The target is a DUF1798 domain-containing protein from Staphylococcus: MTERPFQQLLADISEVESRYIAAREGQQYDFNNDIVPFVGQIDAHLTQTEQATQQFIAQRERIETLLKTLSVSCHDARTSKKQFYDQLKTIKHDIMTIMQ

The starting binder is a nanobody, numbered sequentially along its chain: QVQLVESGGGLVQAGGSLRLSCAASRSDLSIGWMGWYRQAPGKQRELVADITSGGITDYADSVKGRFTIARDNAKNTAYLQMNSLKPEDTAVYYCNALGISGTPELLWGQGTQVTVSS

The two are predicted to dock like this:
């Protein structure tokens, strides 16, 4: 199993955090020019992990569900900080479990 | 090539303290999260603590309240303060970081032995 698609997802959660921090500091995001392309990029990276392993189907599904959610909600300063970081930690843990 | 340079391990009696350091070999690089995993003989590697570039920490339950992670983003360096050490903290501690300046790369340090004697 190659680690590169999962290393890309780890970089994605760093970018998700960066966008959330900026949103909370007042950054405004344009739906068509900023949000849609980012969500599309995340979807493409998730697709690259679909063939990674049968052993970790549940973790992969949770990563997909949560990361798709956060790829949108990170652009909204009103997203709960606690919920955002709890979900981000879950995604990281699942990725690291798969890569172990 | 980016490398993680670790220091600070050693032998200590129970109740003692140690401070681990981990620096990326270049300070001009973008590093996502940084942290430590540990592995004791016969056990799987487990998360100890990590910290995001935004300063958000995560700790294993077994170390909460005793260990503190911090980072200096200007130096791309993380620190793990380990207080109230117990014999069950004995392990090799591996620094871990995500390099994101180019193609994402998950980086591991060489490992630092921590031994806590009773």
């Amino acid at each position: 199993m190659t680690e590169r698609p999962f290393q890309q997802l780890l970089a994605d959660i760093s970018e998700v955090e960066s966008r959330y921090i900026a949103a909370r500091e007042g950054q405004q995001y344009d739906f068509n020019n900023d949000i849609v392309p980012f969500v599309g990029q995340i979807d493409a990276h998730l697709t690259q992990t679909e063939q990674a392993t049968q052993q970790f189907i549940a973790q992969r599904e949770r990563i997909e569900t949560l990361l798709k959610t956060l790829s949108v909600s990170c652009h909204d300063a009103r997203t709960s900080k606690k919920q955002f970081y709890d979900q981000l930690k879950t995604i990281k843990h699942d990725i690291m479990t798969i890569m172990q | 090539q980016v490398q993680l340079v670790e220091s600070g391990g050693g032998l200590v009696q129970a109740g003692g303290s140690l401070r681990l350091s981990c620096a990326a070999s270049r300070s001009d690089l973008s590093i996502g999260w940084m942290g430590w995993y540990r592995q004791a003989p016969g056990k799987q590697r487990e998360l100890v603590a990590d910290i995001t570039s935004g300063g958000i920490t995560d700790y294993a339950d077994s170390v909460k309240g005793r260990f503190t992670i911090a980072r200096d983003n200007a130096k791309n360096t993380a620190y793990l303060q380990m207080n109230s050490l117990k014999p069950e903290d004995t392990a090799v501690y591996y620094c871990n970081a995500l390099g994101i300046s180019g193609t994402p790369e998950l980086l591991w340090g060489q490992g630092t032995q921590v031994t806590v004697s009773s």

All structures and binding outcomes here are computed predictions, and none comes from an experiment.

We begin with I100T in the binder's CDR3, which is predicted to impair binding. Ile100 rests against the target's Ala11, whereas threonine hardly reaches it, so lost nonpolar contact may be the cost. The binder's Trp33 also trades target Met96 for Ile13. The starting design remains our template, the best design so far.

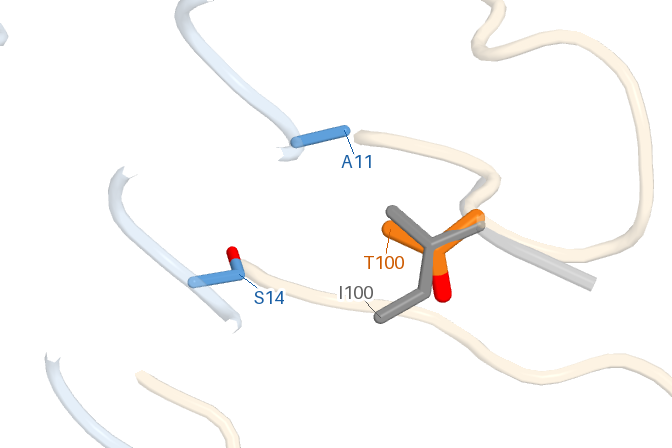
I100T near target Ala11 and Ser14, with the old side chain in gray, the new one in orange and target residues in blue. These views use one predicted model apiece and draw its polar contacts as dashes; some don't hold up in repeat predictions, and the text doesn't count them.

Next, G54A in CDR2 is predicted to be tolerated. Glycine only grazes the target's Glu17 and Ile21, and alanine settles against Ile21. That extra contact brings no clear benefit, so the template keeps glycine.

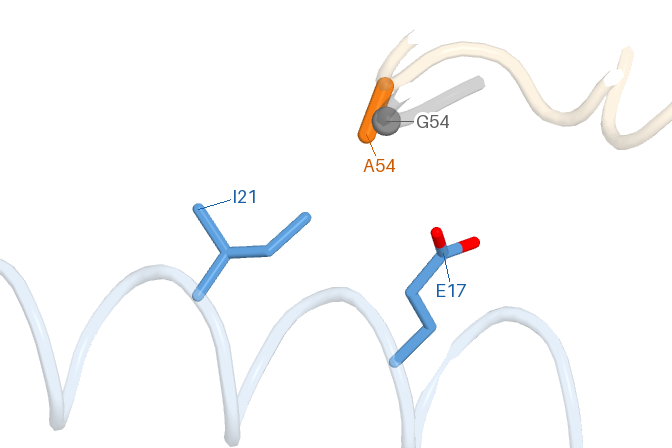
G54A beside target Glu17 and Ile21.

With L106H in CDR3, the modelled interaction gets weaker. Histidine keeps leucine's backbone hydrogen bond to target Gln7 and its contacts with Gln7, Leu10, Met96 and Met99, although binder Trp33 loses Met96. A bulky polar ring may suit this largely greasy patch poorly. Leucine stays.

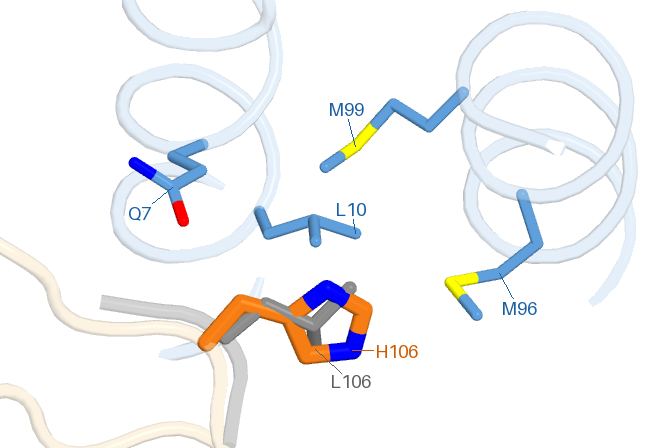
L106H among target Gln7, Leu10, Met96 and Met99.

P104L, also in CDR3, gives a large predicted loss. Leucine still lies against target Gln7, Gln8 and Ala11, and adds a backbone hydrogen bond to Arg4, but binder Leu106 loses its bond to Gln7. Proline's rigid ring plausibly holds the loop in a useful shape, and we keep it.

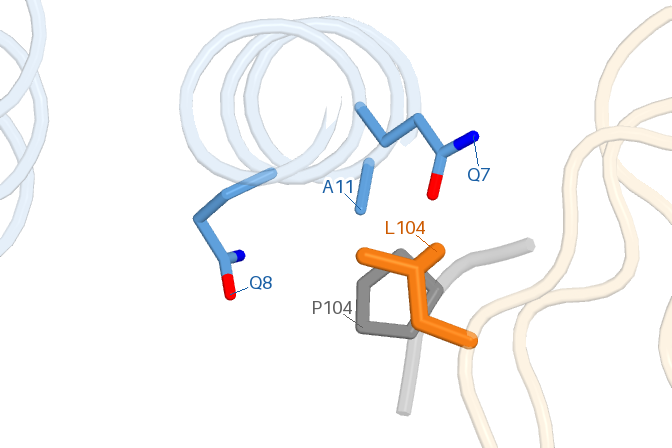
P104L against target Gln7, Gln8 and Ala11.

The next step, L106T, leaves predicted binding about the same. The smaller threonine gives up the backbone bond and only skims target Gln7, Leu10 and Met99. This suggests that leucine's extensive packing is worth less than it looks. The template is unchanged.

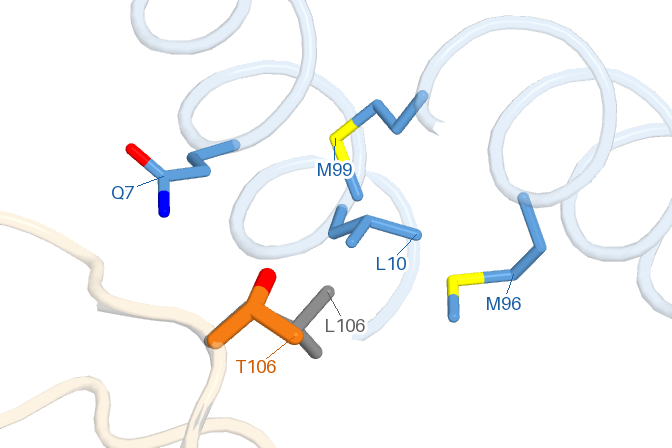
L106T with target Gln7, Leu10, Met96 and Met99.

I56V+G99R+I100T+L106N, spanning CDR2 and CDR3, is predicted to improve binding. Val56 meets target Tyr85 as isoleucine did, and Arg99, like glycine, finds no lasting partner. Thr100 now holds the contact with target Ala11. Asn106 keeps the backbone bond and touches target Gln7, Leu10 and Met99, but releases Met96. Binder Trp33 also leaves Met96, picking up Ile13 and Leu88.

We cannot credit any single mutation, but notice that I100T, unfavorable alone, fits within a favorable set. All four enter the template.

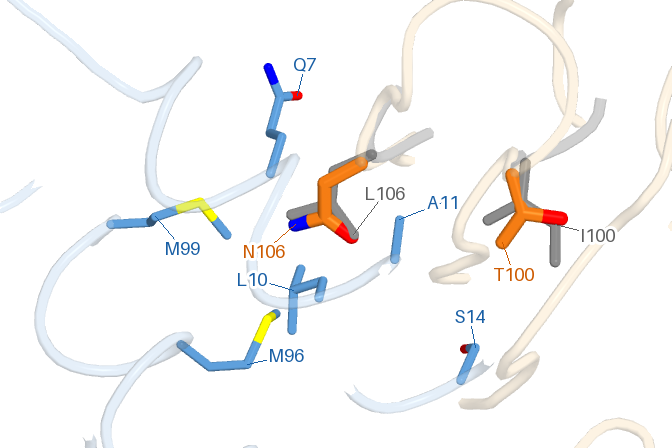
L106N and I100T with target Gln7, Leu10, Ala11, Ser14, Met96 and Met99.

W33S+V56Y+D58G, in CDR1 and CDR2, is predicted to be severely damaging. In the template, Trp33 lies against target Ile13, Ser14, Leu88 and Lys92, Val56 meets Tyr85, and Asp58 forms a salt bridge with Lys89. The variant docks differently: Ser33 contacts target Ala58 and hydrogen-bonds to Glu61, Tyr56 meets target Ile57, and Gly58 has no steady partner. Removing both a large ring and a charge probably unseats the original arrangement. We discard the set.

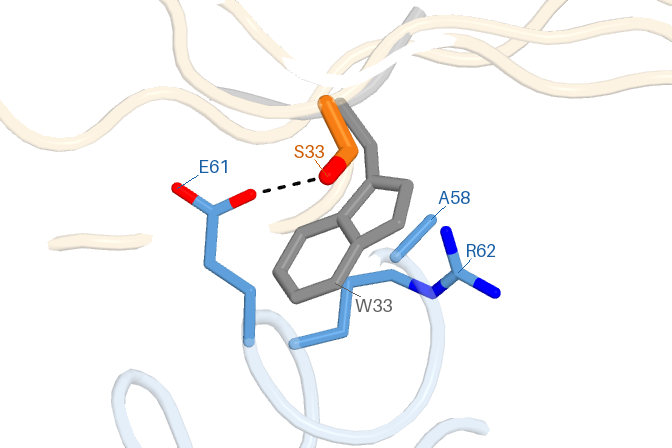
W33S near target Ala58, Glu61 and Arg62, with the old binder laid onto the new pose.

The W33E+V56T+L98A variant is expected to be a much weaker binder. Glu33 abandons tryptophan's site for salt bridges with target Arg24 and Lys81 and a backbone bond to Glu25. In CDR3, residue 98 moves from target Leu10 and Ala11 to Ile21. Binder Thr56 loses Tyr85, Pro104 loses Gln8, and Asn106 loses Gln7. New charge pairs apparently cannot replace the hydrophobic center, and the template stands.

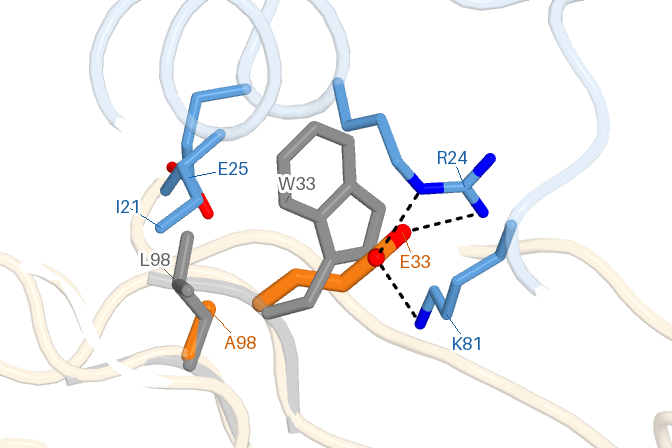
W33E and L98A near target Ile21, Arg24, Glu25 and Lys81, with the old binder laid onto the new pose.

With V56I+L98F+P104V+N106L, the modelled interaction gets far weaker. Ile56 and Phe98 keep their predecessors' target partners, but Val104 loses Gln8, and Leu106 touches Leu10 and Met96 without bonding to Gln7. Binder Thr100 slips off Ala11, and Trp33 exchanges Leu88 for Leu10. Replacing proline again coincides with losing the Gln7 bond, though the other mutations may share the blame. None is retained.

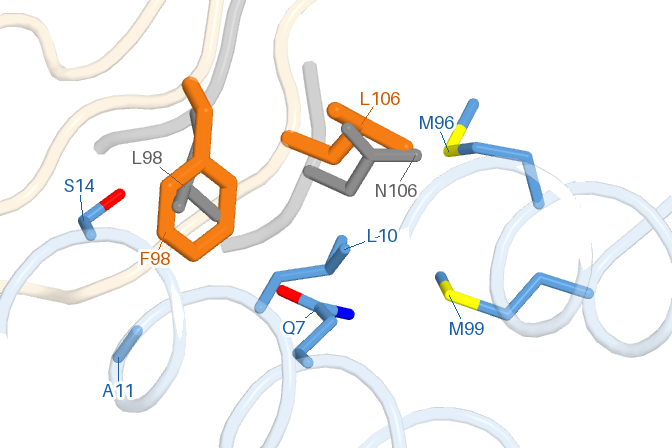
N106L and L98F with target Gln7, Leu10, Ala11, Ser14, Met96 and Met99.

Now S53A, in CDR2, is predicted to be advantageous. Both serine and alanine merely brush target Glu17, but hydrogen bonds appear elsewhere, from the binder's Gly54 backbone to Glu17 and from its framework Tyr37 to target Lys92. The benefit may therefore be indirect, through better seating of the loop. Ala53 joins the template.

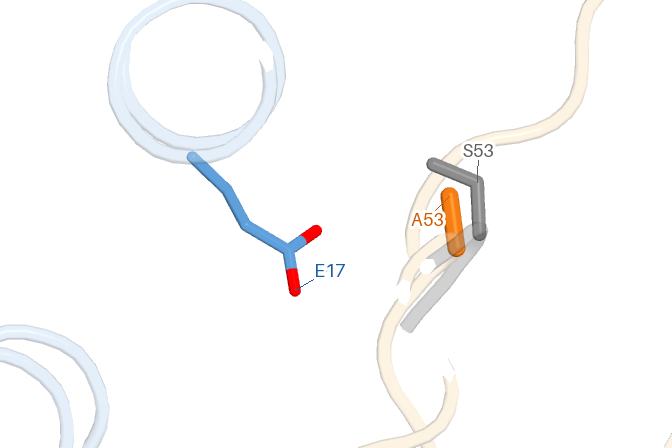
S53A beside target Glu17.

A53S+V56I+N106L restores three starting residues and produces a large predicted loss. Ser53 still just brushes target Glu17 and Ile56 still meets Tyr85, but the newly gained hydrogen bonds disappear. Leu106 keeps its backbone bond while trading packing against target Gln7 and Met99 for Met96. This supports the template's residues as a group, and they stay.

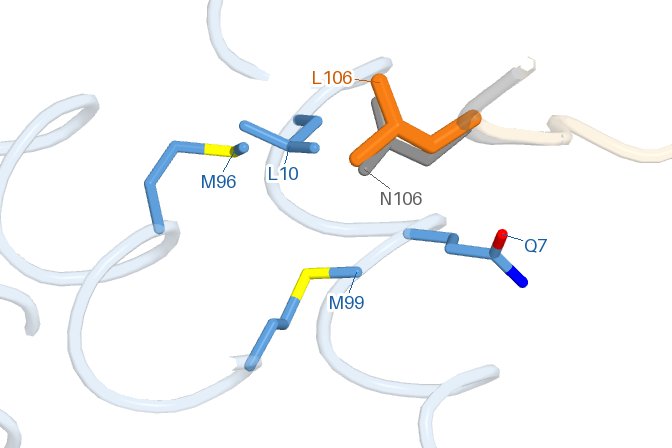
N106L among target Gln7, Leu10, Met96 and Met99.

L29V in CDR1 is predicted to be neutral. Neither side chain makes a persistent contact with the target, which fits that result. We leave the template alone.

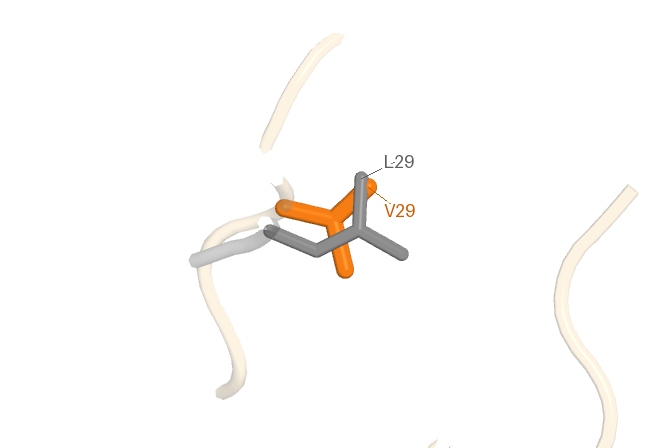
L29V, with no target residue close enough to be drawn.

T52S+G54P+N96D, in CDR2 and CDR3, is predicted to be tolerated. Ser52 keeps threonine's hydrogen bond to target Glu17 but loses its packing. Pro54, lacking a backbone NH, replaces glycine's bond with packing against Glu17 and Ile21. Binder residue 96 remains marginal.

Elsewhere, binder Trp33 gains Ser14 and Asp58 gains a salt bridge to Lys89, while binder Tyr37 and Thr57 lose hydrogen bonds and Leu98 loses Ala11. These changes may roughly cancel, and the set is not adopted.

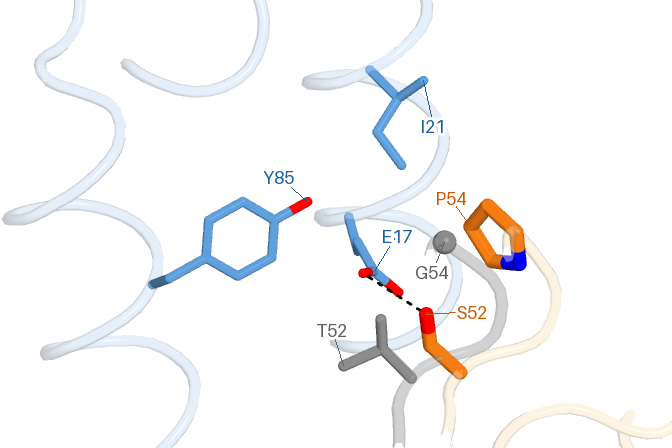
G54P and T52S near target Glu17, Ile21 and Tyr85.

V56I+D58E+L98R is predicted to impair binding severely. In the template, these positions meet target Tyr85, Lys89, and Leu10 with Ala11, respectively. The variant cannot be placed reliably, so we have no new contacts to interpret. Forcing charged arginine onto a nonpolar patch is one possible cause. We keep the template.

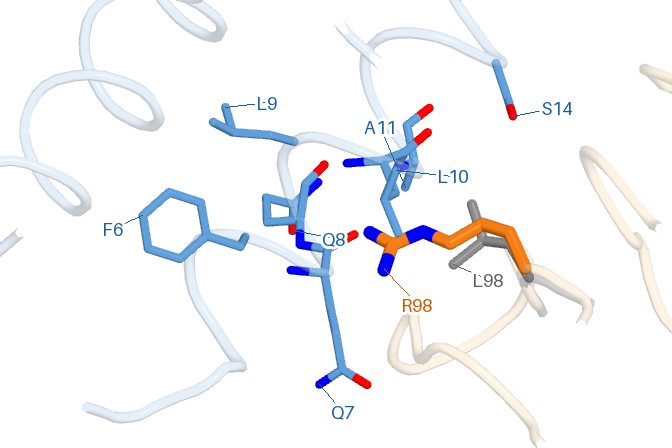
L98R near target Gln7, Leu10, Ala11 and their neighbors, with the variant laid onto the earlier design's pose.

With T103Q in CDR3, the modelled interaction is essentially unchanged. Either residue only grazes target Arg4, suggesting a peripheral position. Threonine stays.

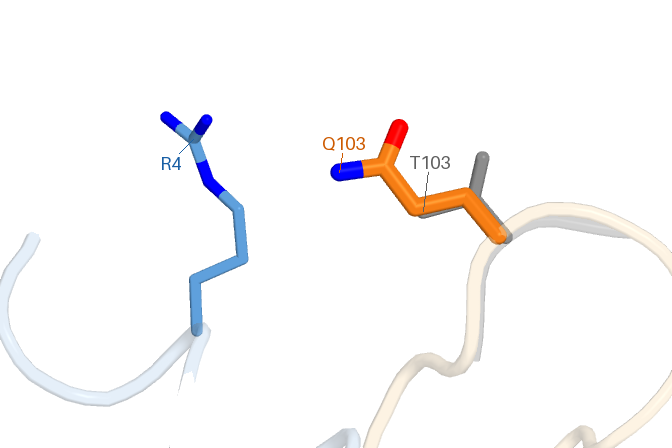
T103Q beside target Arg4.

L29V+W33Y+L98I brings a predicted gain. Val29 remains without a steady partner. Tyr33 keeps target Ile13 and Lys92 but drops Leu88, and Ile98 keeps Leu10 but drops Ala11. These contacts do not explain the gain, and we cannot assign it to one mutation, although the aromatic and aliphatic character of the center is preserved. All three are carried forward.

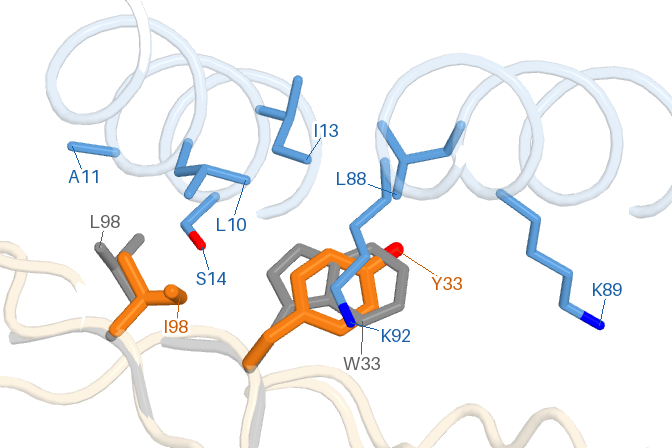
W33Y and L98I with target Leu10, Ala11, Ile13, Ser14, Leu88, Lys89 and Lys92.

That gives us the best design overall, which has a confidently modelled interface and is expected to be a much stronger binder than the start: QVQLVESGGGLVQAGGSLRLSCAASRSDVSIGYMGWYRQAPGKQRELVADITAGGVTDYADSVKGRFTIARDNAKNTAYLQMNSLKPEDTAVYYCNAIRTSGTPENLWGQGTQVTVSS

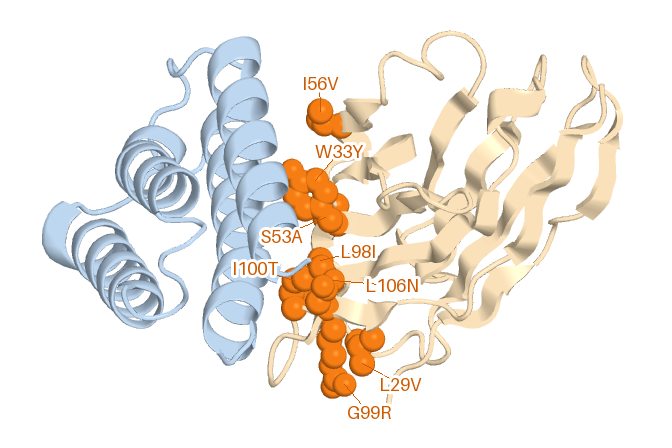
The final complex, with the target in pale blue, the binder in pale orange and side chains that differ from the start as orange spheres.

So what does this target want? The predictions favor a hydrophobic center against its helices: an aromatic residue at binder position 33 for Ile13 and Lys92, and an aliphatic one at 98 for Leu10. The binder's framework Tyr37 and Trp108 cover target Met96.

Around that center, they favor polar partners. Target Lys92 pairs with binder Asp50 and Tyr37, while target Glu17 takes hydrogen bonds from Thr52 and the backbone of small residues at 53 and 54. Binder Thr57 and Asp58 engage target Lys89, with Asp58 also bonding to His93. In CDR3, the predictions favor proline at 104, lying along target Gln7, Gln8 and Ala11. Asn106 at target Gln7 and Val56 at target Tyr85 are favored too, though only as tested in combination.

The things to avoid, by these predictions, are replacing Pro104, putting histidine at 106, and combinations that strip the ring from 33 or make 98 tiny or charged. Extra contacts alone do not promise a predicted gain.